Interviewer: Which surface does the binder cover? The target is a lipoyl-binding domain-containing protein from Chryseobacterium: MKIEEIRIPSMMGENVKVKKWYVKNNEMVKKNSLLVEIESGDFDMEINSNYSGKLKILLQEDSYGKTNDVLCTITY

The starting nanobody is: QVQLQESGGGLVQAGGSLRLSCAASGNTSGIQAMGWYRQAPGKEREFVAGIKRTKANDADSVKGRFTISRDNAKNTVYLQMNSLKPEDTAVYYCAALSRIGVDMYWGQGTQVTVSS

Predicted complex (target, then binder):
Amino acid sequence: MKIEEIRIPSMMGENVKVKKWYVKNNEMVKKNSLLVEIESGDFDMEINSNYSGKLKILLQEDSYGKTNDVLCTITY
Amino acid sequence: QVQLQESGGGLVQAGGSLRLSCAASGNTSGIQAMGWYRQAPGKEREFVAGIKRTKANDADSVKGRFTISRDNAKNTVYLQMNSLKPEDTAVYYCAALSRIGVDMYWGQGTQVTVSS
């Protein structure tokens, strides 16, 4: 059993809003599934899963995070 | 794999300009954003500017002086650096951000030296 952490990339900076989750906490997701959209000012990014497994959301929709904060984990 | 190749670095006097280029090759289909980072001697690598198709994000320290742009047809990003200062001296790295797991790919870097 392995845990993948998906973190806010440094390209997004230090004031990053979680705009929308397209999946639910504890959902089984597939590799390449669209997970979340995050934004910083006018700059937005979509993040897809790199593994198939169980998703745990650590930063909720409409909350703010910064570079290297964990958005979610995939247990696979 | 994605390969990134930087060019355009060099020596320039303070107040001058340089234009950096970064060409991406290989499997670029998952790349959602590209950008530039820099690392001065004795310092950590820091974000300079990034771009996704139509939108850019610049670091405060270079805002108004540096402009990032992209030629999507060529998978190439450019960094136009104006009003250069000695504090801009660093190795500049091209970076590409995958939408898959937010994996980051890096170039080998290009030296920019700004003399007073």

Designer: It covers a short helix carrying the target's Ser10 and Met11, and a strand running from Phe43 to Asn48. Numbering is sequential along each chain, with no antibody scheme. All structures and binding effects here are computed, not measured.

Interviewer: The first candidate puts tryptophan in place of Ile51 and tyrosine in place of Asn57 in CDR2, and tryptophan in place of Leu97 in CDR3. What happens?

Designer: Predicted binding is much weaker, with no reliable pose. Leu97 originally nestles against target Pro9, Met11 and Met45, and Asn57 hydrogen-bonds to that Met11's backbone. Three bulky rings may overcrowd the interface.

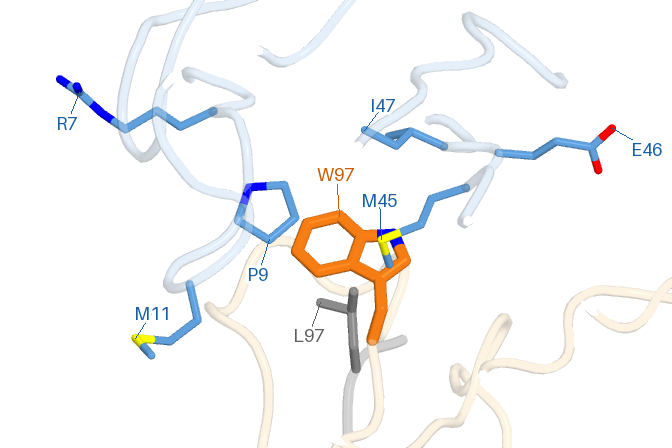
Tryptophan in place of Leu97 near target Pro9, Met11 and Met45, with the old side chain gray, the new orange and target residues blue. Here and below, any dashes link polar atoms that lie close in one sampled model; the discussion ignores those that don't recur across predictions.

Interviewer: What about arginine in place of Asn57 and, in CDR3, glutamate in place of Met104?

Designer: Predicted binding is about unchanged. Arginine keeps asparagine's bond to target Met11 and its contact with Phe43, while position 104 only grazes the target either way. The starting design remains the template, our best so far.

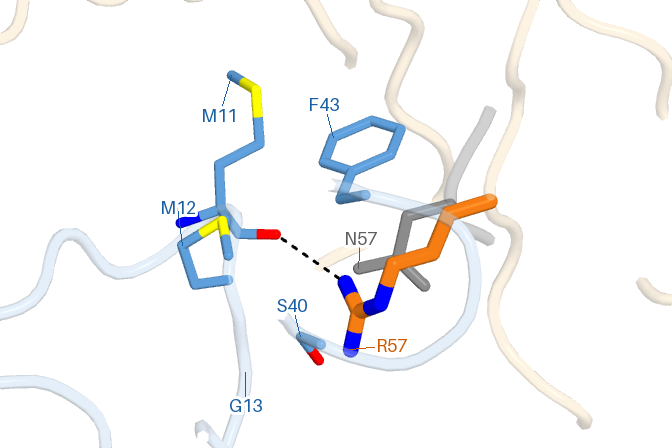
Arginine in place of Asn57 near target Met11 and Phe43.

Interviewer: And arginine in place of Lys52 in CDR2, with tyrosine in place of Arg99 in CDR3?

Designer: This pair makes predicted binding far weaker, and no pose is trustworthy. In the template, Lys52 forms a salt bridge with target Asp44, and Arg99 hydrogen-bonds to target Asn48. Either mutation could be responsible.

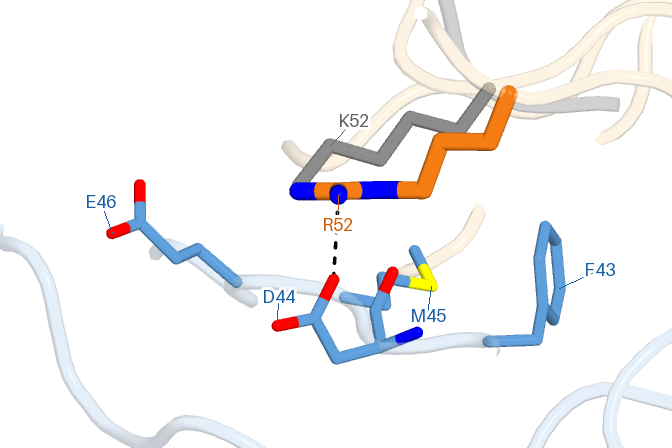
Arginine in place of Lys52 near target Phe43, Asp44 and Glu46.

Interviewer: Serine in place of Gly50 in CDR2, and arginine in place of Leu97?

Designer: Predicted binding is much weaker, again without a dependable pose. Arginine would bring charge into leucine's greasy patch, a plausible cost, though serine also adds bulk beside target Met11 and Phe43.

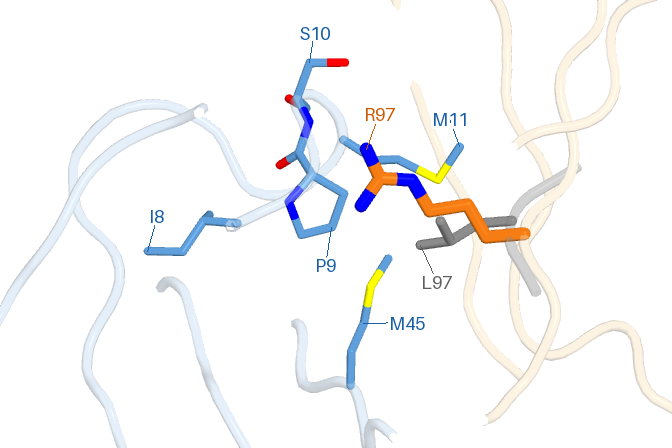
Arginine in place of Leu97, overlaid on the template's pose, near target Pro9, Met11 and Met45.

Interviewer: How about arginine in place of Gly35 in CDR1, with serine in place of Gly101 and glycine in place of Asp103 in CDR3?

Designer: The prediction is weaker binding. Arg35 reaches target Phe43, but the pose shifts. Position 101 loses its backbone bond to target Asn48, and the binder's framework Tyr37 loses its hydrogen bonds to target Ser10 and Met11.

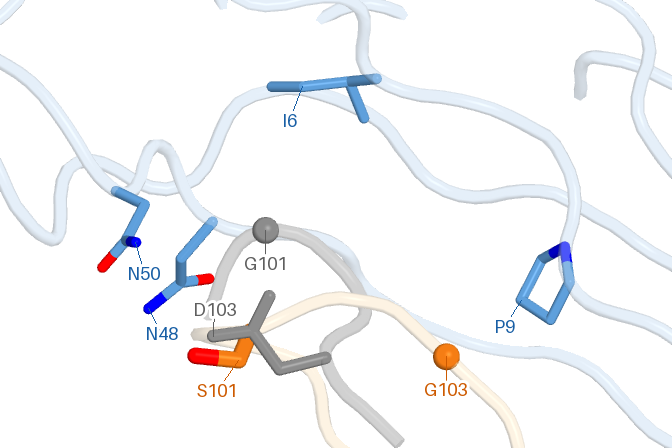
Serine in place of Gly101 and glycine in place of Asp103 near target Pro9, Asn48 and Asn50.

Interviewer: Suppose serine in place of Gly101 comes with lysine in place of Asp103?

Designer: Predicted binding becomes far weaker, leaving no credible pose. Asp103 hardly touches the target, so suspicion falls on losing glycine, whose flexibility may help its backbone meet target Asn48.

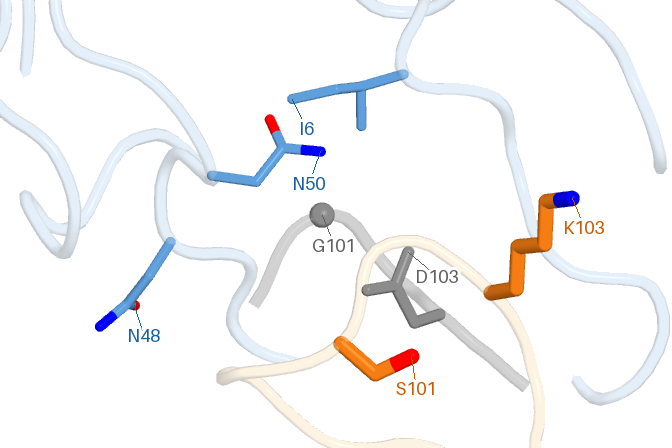
Serine in place of Gly101 and lysine in place of Asp103, overlaid on the template's pose, near target Asn48 and Asn50.

Interviewer: What about arginine in place of both Lys52 and Asn57, plus glutamate in place of Met104?

Designer: Predicted binding is stronger, and this becomes the template. The last two mutations were neutral together, which points to Arg52. Its broad charged tip bridges both Asp44 and Glu46 on the target, where lysine reached only Asp44, and it adds packing against Met45. That also suggests Tyr99 was the earlier problem.

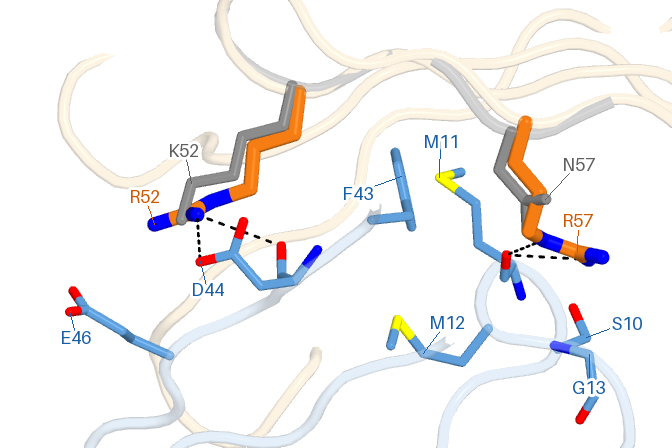
Arginine in place of Lys52 and Asn57 near target Met11, Phe43, Asp44 and Glu46.

Interviewer: Then lysine in place of Arg57 and valine in place of Glu104?

Designer: Binding is predicted to be weaker. Lysine stays against target Phe43 but trades the Met11 backbone bond for one to Ser40, while valine makes no lasting contact. The bond shared by asparagine and arginine may matter more than positive charge.

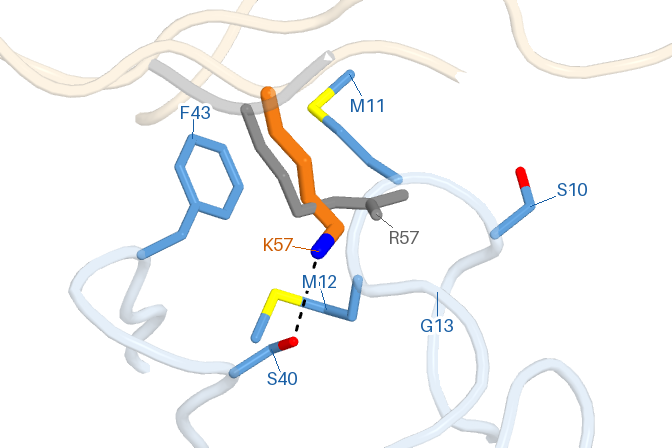
Lysine in place of Arg57 near target Met11, Ser40 and Phe43.

Interviewer: Within CDR3, valine in place of Leu97 and alanine in place of Val102?

Designer: These give stronger predicted binding, and both carry forward. Val97 regains the target Met11 contact that leucine had lost in the template, and Ala102 still meets target Pro9 and Ile47. Smaller side chains may let the loop settle, since binder Glu104 now hydrogen-bonds to target Ser10.

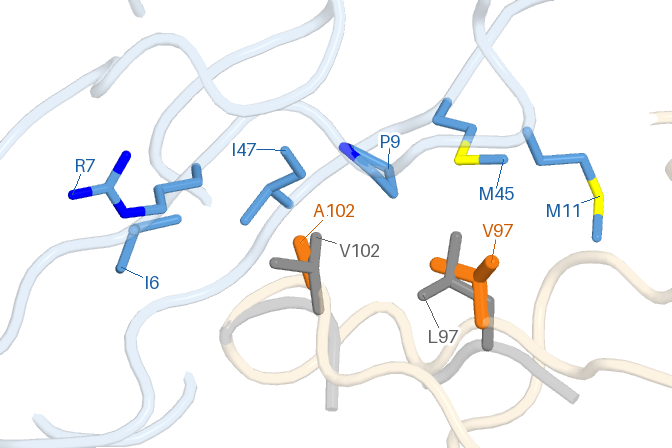
Valine in place of Leu97 and alanine in place of Val102 near target Pro9, Met11, Met45 and Ile47.

Interviewer: Staying in that loop, proline in place of Arg99 and aspartate in place of Ile100?

Designer: Predicted binding is far weaker. Proline cannot keep the salt bridge Arg99 now makes with target Glu46, and aspartate loses isoleucine's contact with target Asn48. The binder's Gly101 and Ala102 also let go, suggesting a distorted loop.

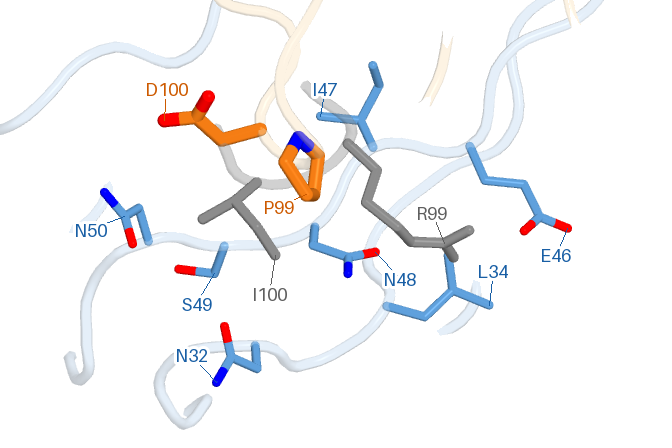
Proline in place of Arg99 and aspartate in place of Ile100 near target Glu46, Asn48 and Asn50.

Interviewer: Isoleucine in place of Gly30 in CDR1, and tyrosine in place of Asp58 in CDR2?

Designer: Stronger binding is predicted, making this the template. Neither position touches the target steadily before or after, and Arg99 even loses its bridge to target Glu46. The contacts don't explain the gain.

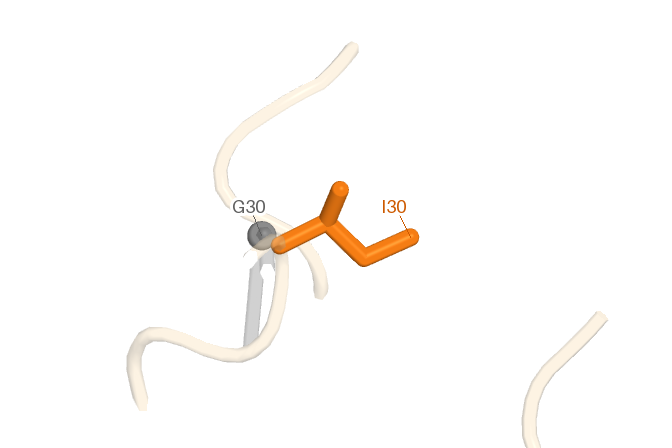
Isoleucine in place of Gly30, with no target residue close enough to draw.

Interviewer: In CDR1, tyrosine in place of Gln32 and phenylalanine in place of Met34?

Designer: Predicted binding comes out weaker. Glutamine hydrogen-bonds to the target's backbone at Glu46, whereas tyrosine bonds at Asp44 and rests on Asp44 and Met45. Binder Arg52 stops packing against those two, so the ring may compete for its space. Position 34 stays peripheral.

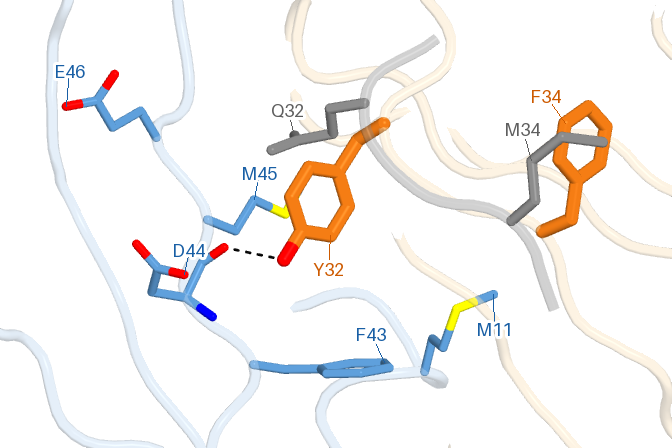
Tyrosine in place of Gln32 and phenylalanine in place of Met34 near target Met11, Asp44, Met45 and Glu46.

Interviewer: Histidine in place of Arg99 and leucine in place of Ile100?

Designer: There is little change in predicted binding, so the template stays. Histidine preserves the backbone pairing with target Asn48, and position 100 swaps target Asn50 for Asn32. Arginine itself seems dispensable at 99.

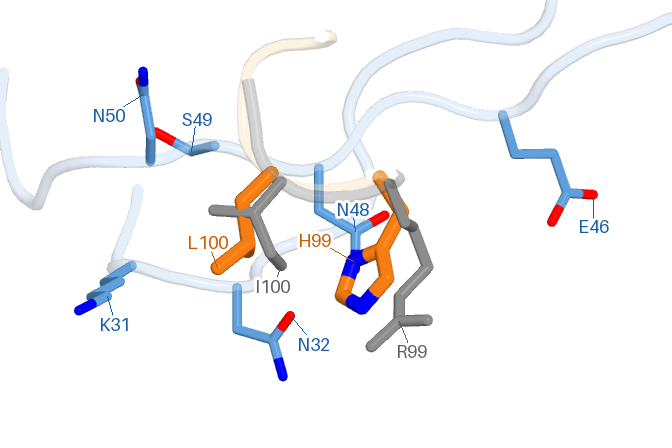
Histidine in place of Arg99 and leucine in place of Ile100 near target Asn32, Asn48 and Asn50.

Interviewer: Tyrosine in place of Arg57 and proline in place of Val97?

Designer: Predicted binding turns much weaker. Tyrosine lies against target Asp42 and Phe43 but gives up the Met11 backbone bond, and binder Phe47 also leaves that methionine. Proline keeps valine's contacts, though it could strain the loop.

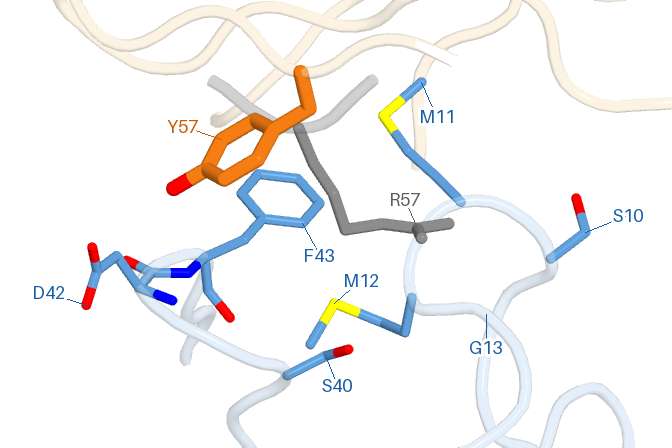
Tyrosine in place of Arg57 near target Met11, Asp42 and Phe43.

Interviewer: Valine in place of Gly50 and methionine in place of Ile100?

Designer: Predicted binding is weaker despite added contacts. Valine presses on target Met11 and Phe43, which glycine only skims, and methionine extends to target Lys31 and Asn32. Crowding at binder position 50 is possible, but the contacts don't settle it.

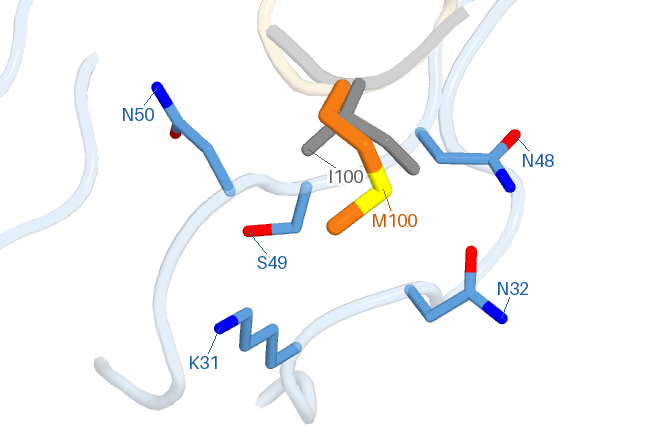
Methionine in place of Ile100 near target Lys31, Asn32 and Asn50.

Interviewer: Valine in place of Ile51 and leucine in place of Lys55 in CDR2, with isoleucine in place of Val97?

Designer: The result is weaker predicted binding. Leucine cannot sustain lysine's salt bridge to target Asp42, and Arg52 loses its bridge to target Asp44. Positions 51 and 97 keep their contacts, so lost charge pairing is the likelier cause.

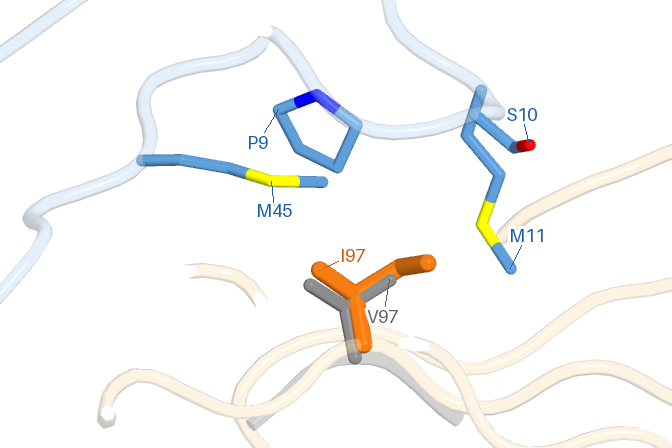
Isoleucine in place of Val97 near target Pro9, Met11 and Met45.

Interviewer: Asparagine in place of both Gly35 and Gly101, and phenylalanine in place of Ile51?

Designer: Predicted binding ends up far weaker. Asn101 keeps the bond to target Asn48 and adds others to Glu4 and Asn50, while Asn35 meets target Met11 and Phe51 stays marginal. However, Arg52 loses target Glu46 and Arg57 loses its bond to target Met11, which may outweigh those gains.

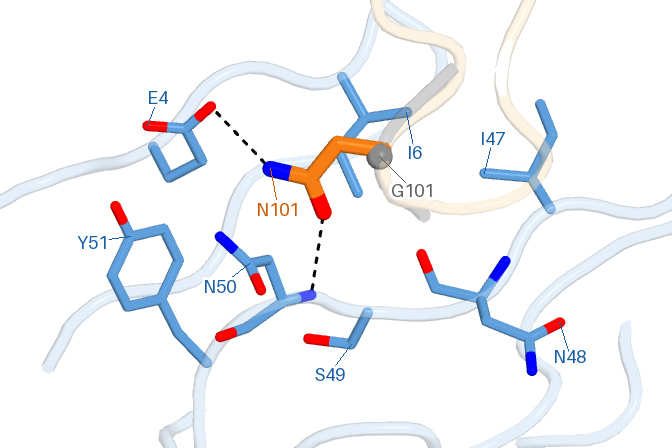
Asparagine in place of Gly101 near target Glu4, Ile6, Asn48 and Asn50.

Interviewer: Phenylalanine in place of Met34 and arginine in place of Glu104?

Designer: Predicted binding is weaker. Glutamate touches target Pro9 and accepts hydrogen bonds from Ser10, whereas arginine, a donor, only brushes that serine. Binder Tyr37 loses packing too. Phe34 hardly contacts the target, but it appears in two weaker candidates and may share the blame.

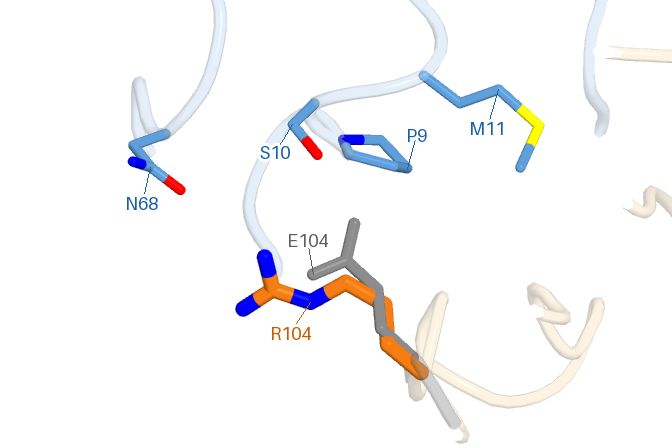
Arginine in place of Glu104 near target Pro9, Ser10 and Met11.

Interviewer: Which design is best overall?

Designer: The template carrying Ile30, Arg52, Arg57, Tyr58, Val97, Ala102 and Glu104, with a confidently modelled interface and far stronger predicted binding than the start: QVQLQESGGGLVQAGGSLRLSCAASGNTSIIQAMGWYRQAPGKEREFVAGIRRTKARYADSVKGRFTISRDNAKNTVYLQMNSLKPEDTAVYYCAAVSRIGADEYWGQGTQVTVSS

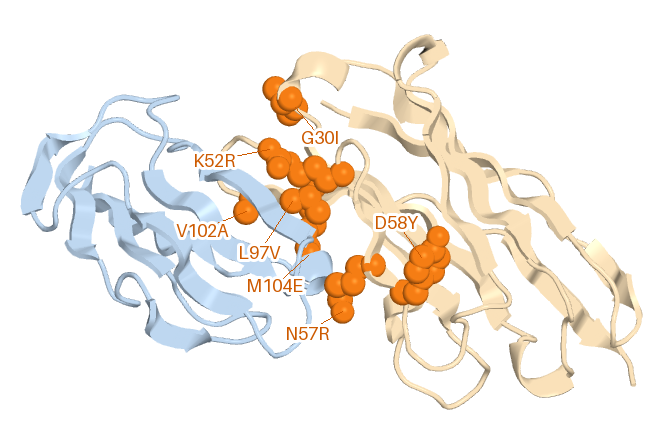
The final complex, with the target pale blue, the binder pale orange and the changed side chains as orange spheres.

Interviewer: What does this target want from a binder?

Designer: Along its acidic stretch, the predictions favor positive charge: Arg52 facing target Asp44 and Glu46, and Lys55 facing target Asp42. Around target Pro9, they favor compact hydrophobic side chains at binder positions 97 and 102. The target's Ser10 and Met11 suit hydrogen-bond partners such as Tyr37, Arg57 and Glu104, with Phe47 packing alongside. On the strand, they favor keeping binder Gln32 and the backbone pairing of positions 99 and 101 with target Asn48.

Though mostly from combined mutations, the predictions argue against bulk or charge at binder position 97, proline at 97 or 99, tyrosine at 57, and replacing the glycines at 35, 50 and 101.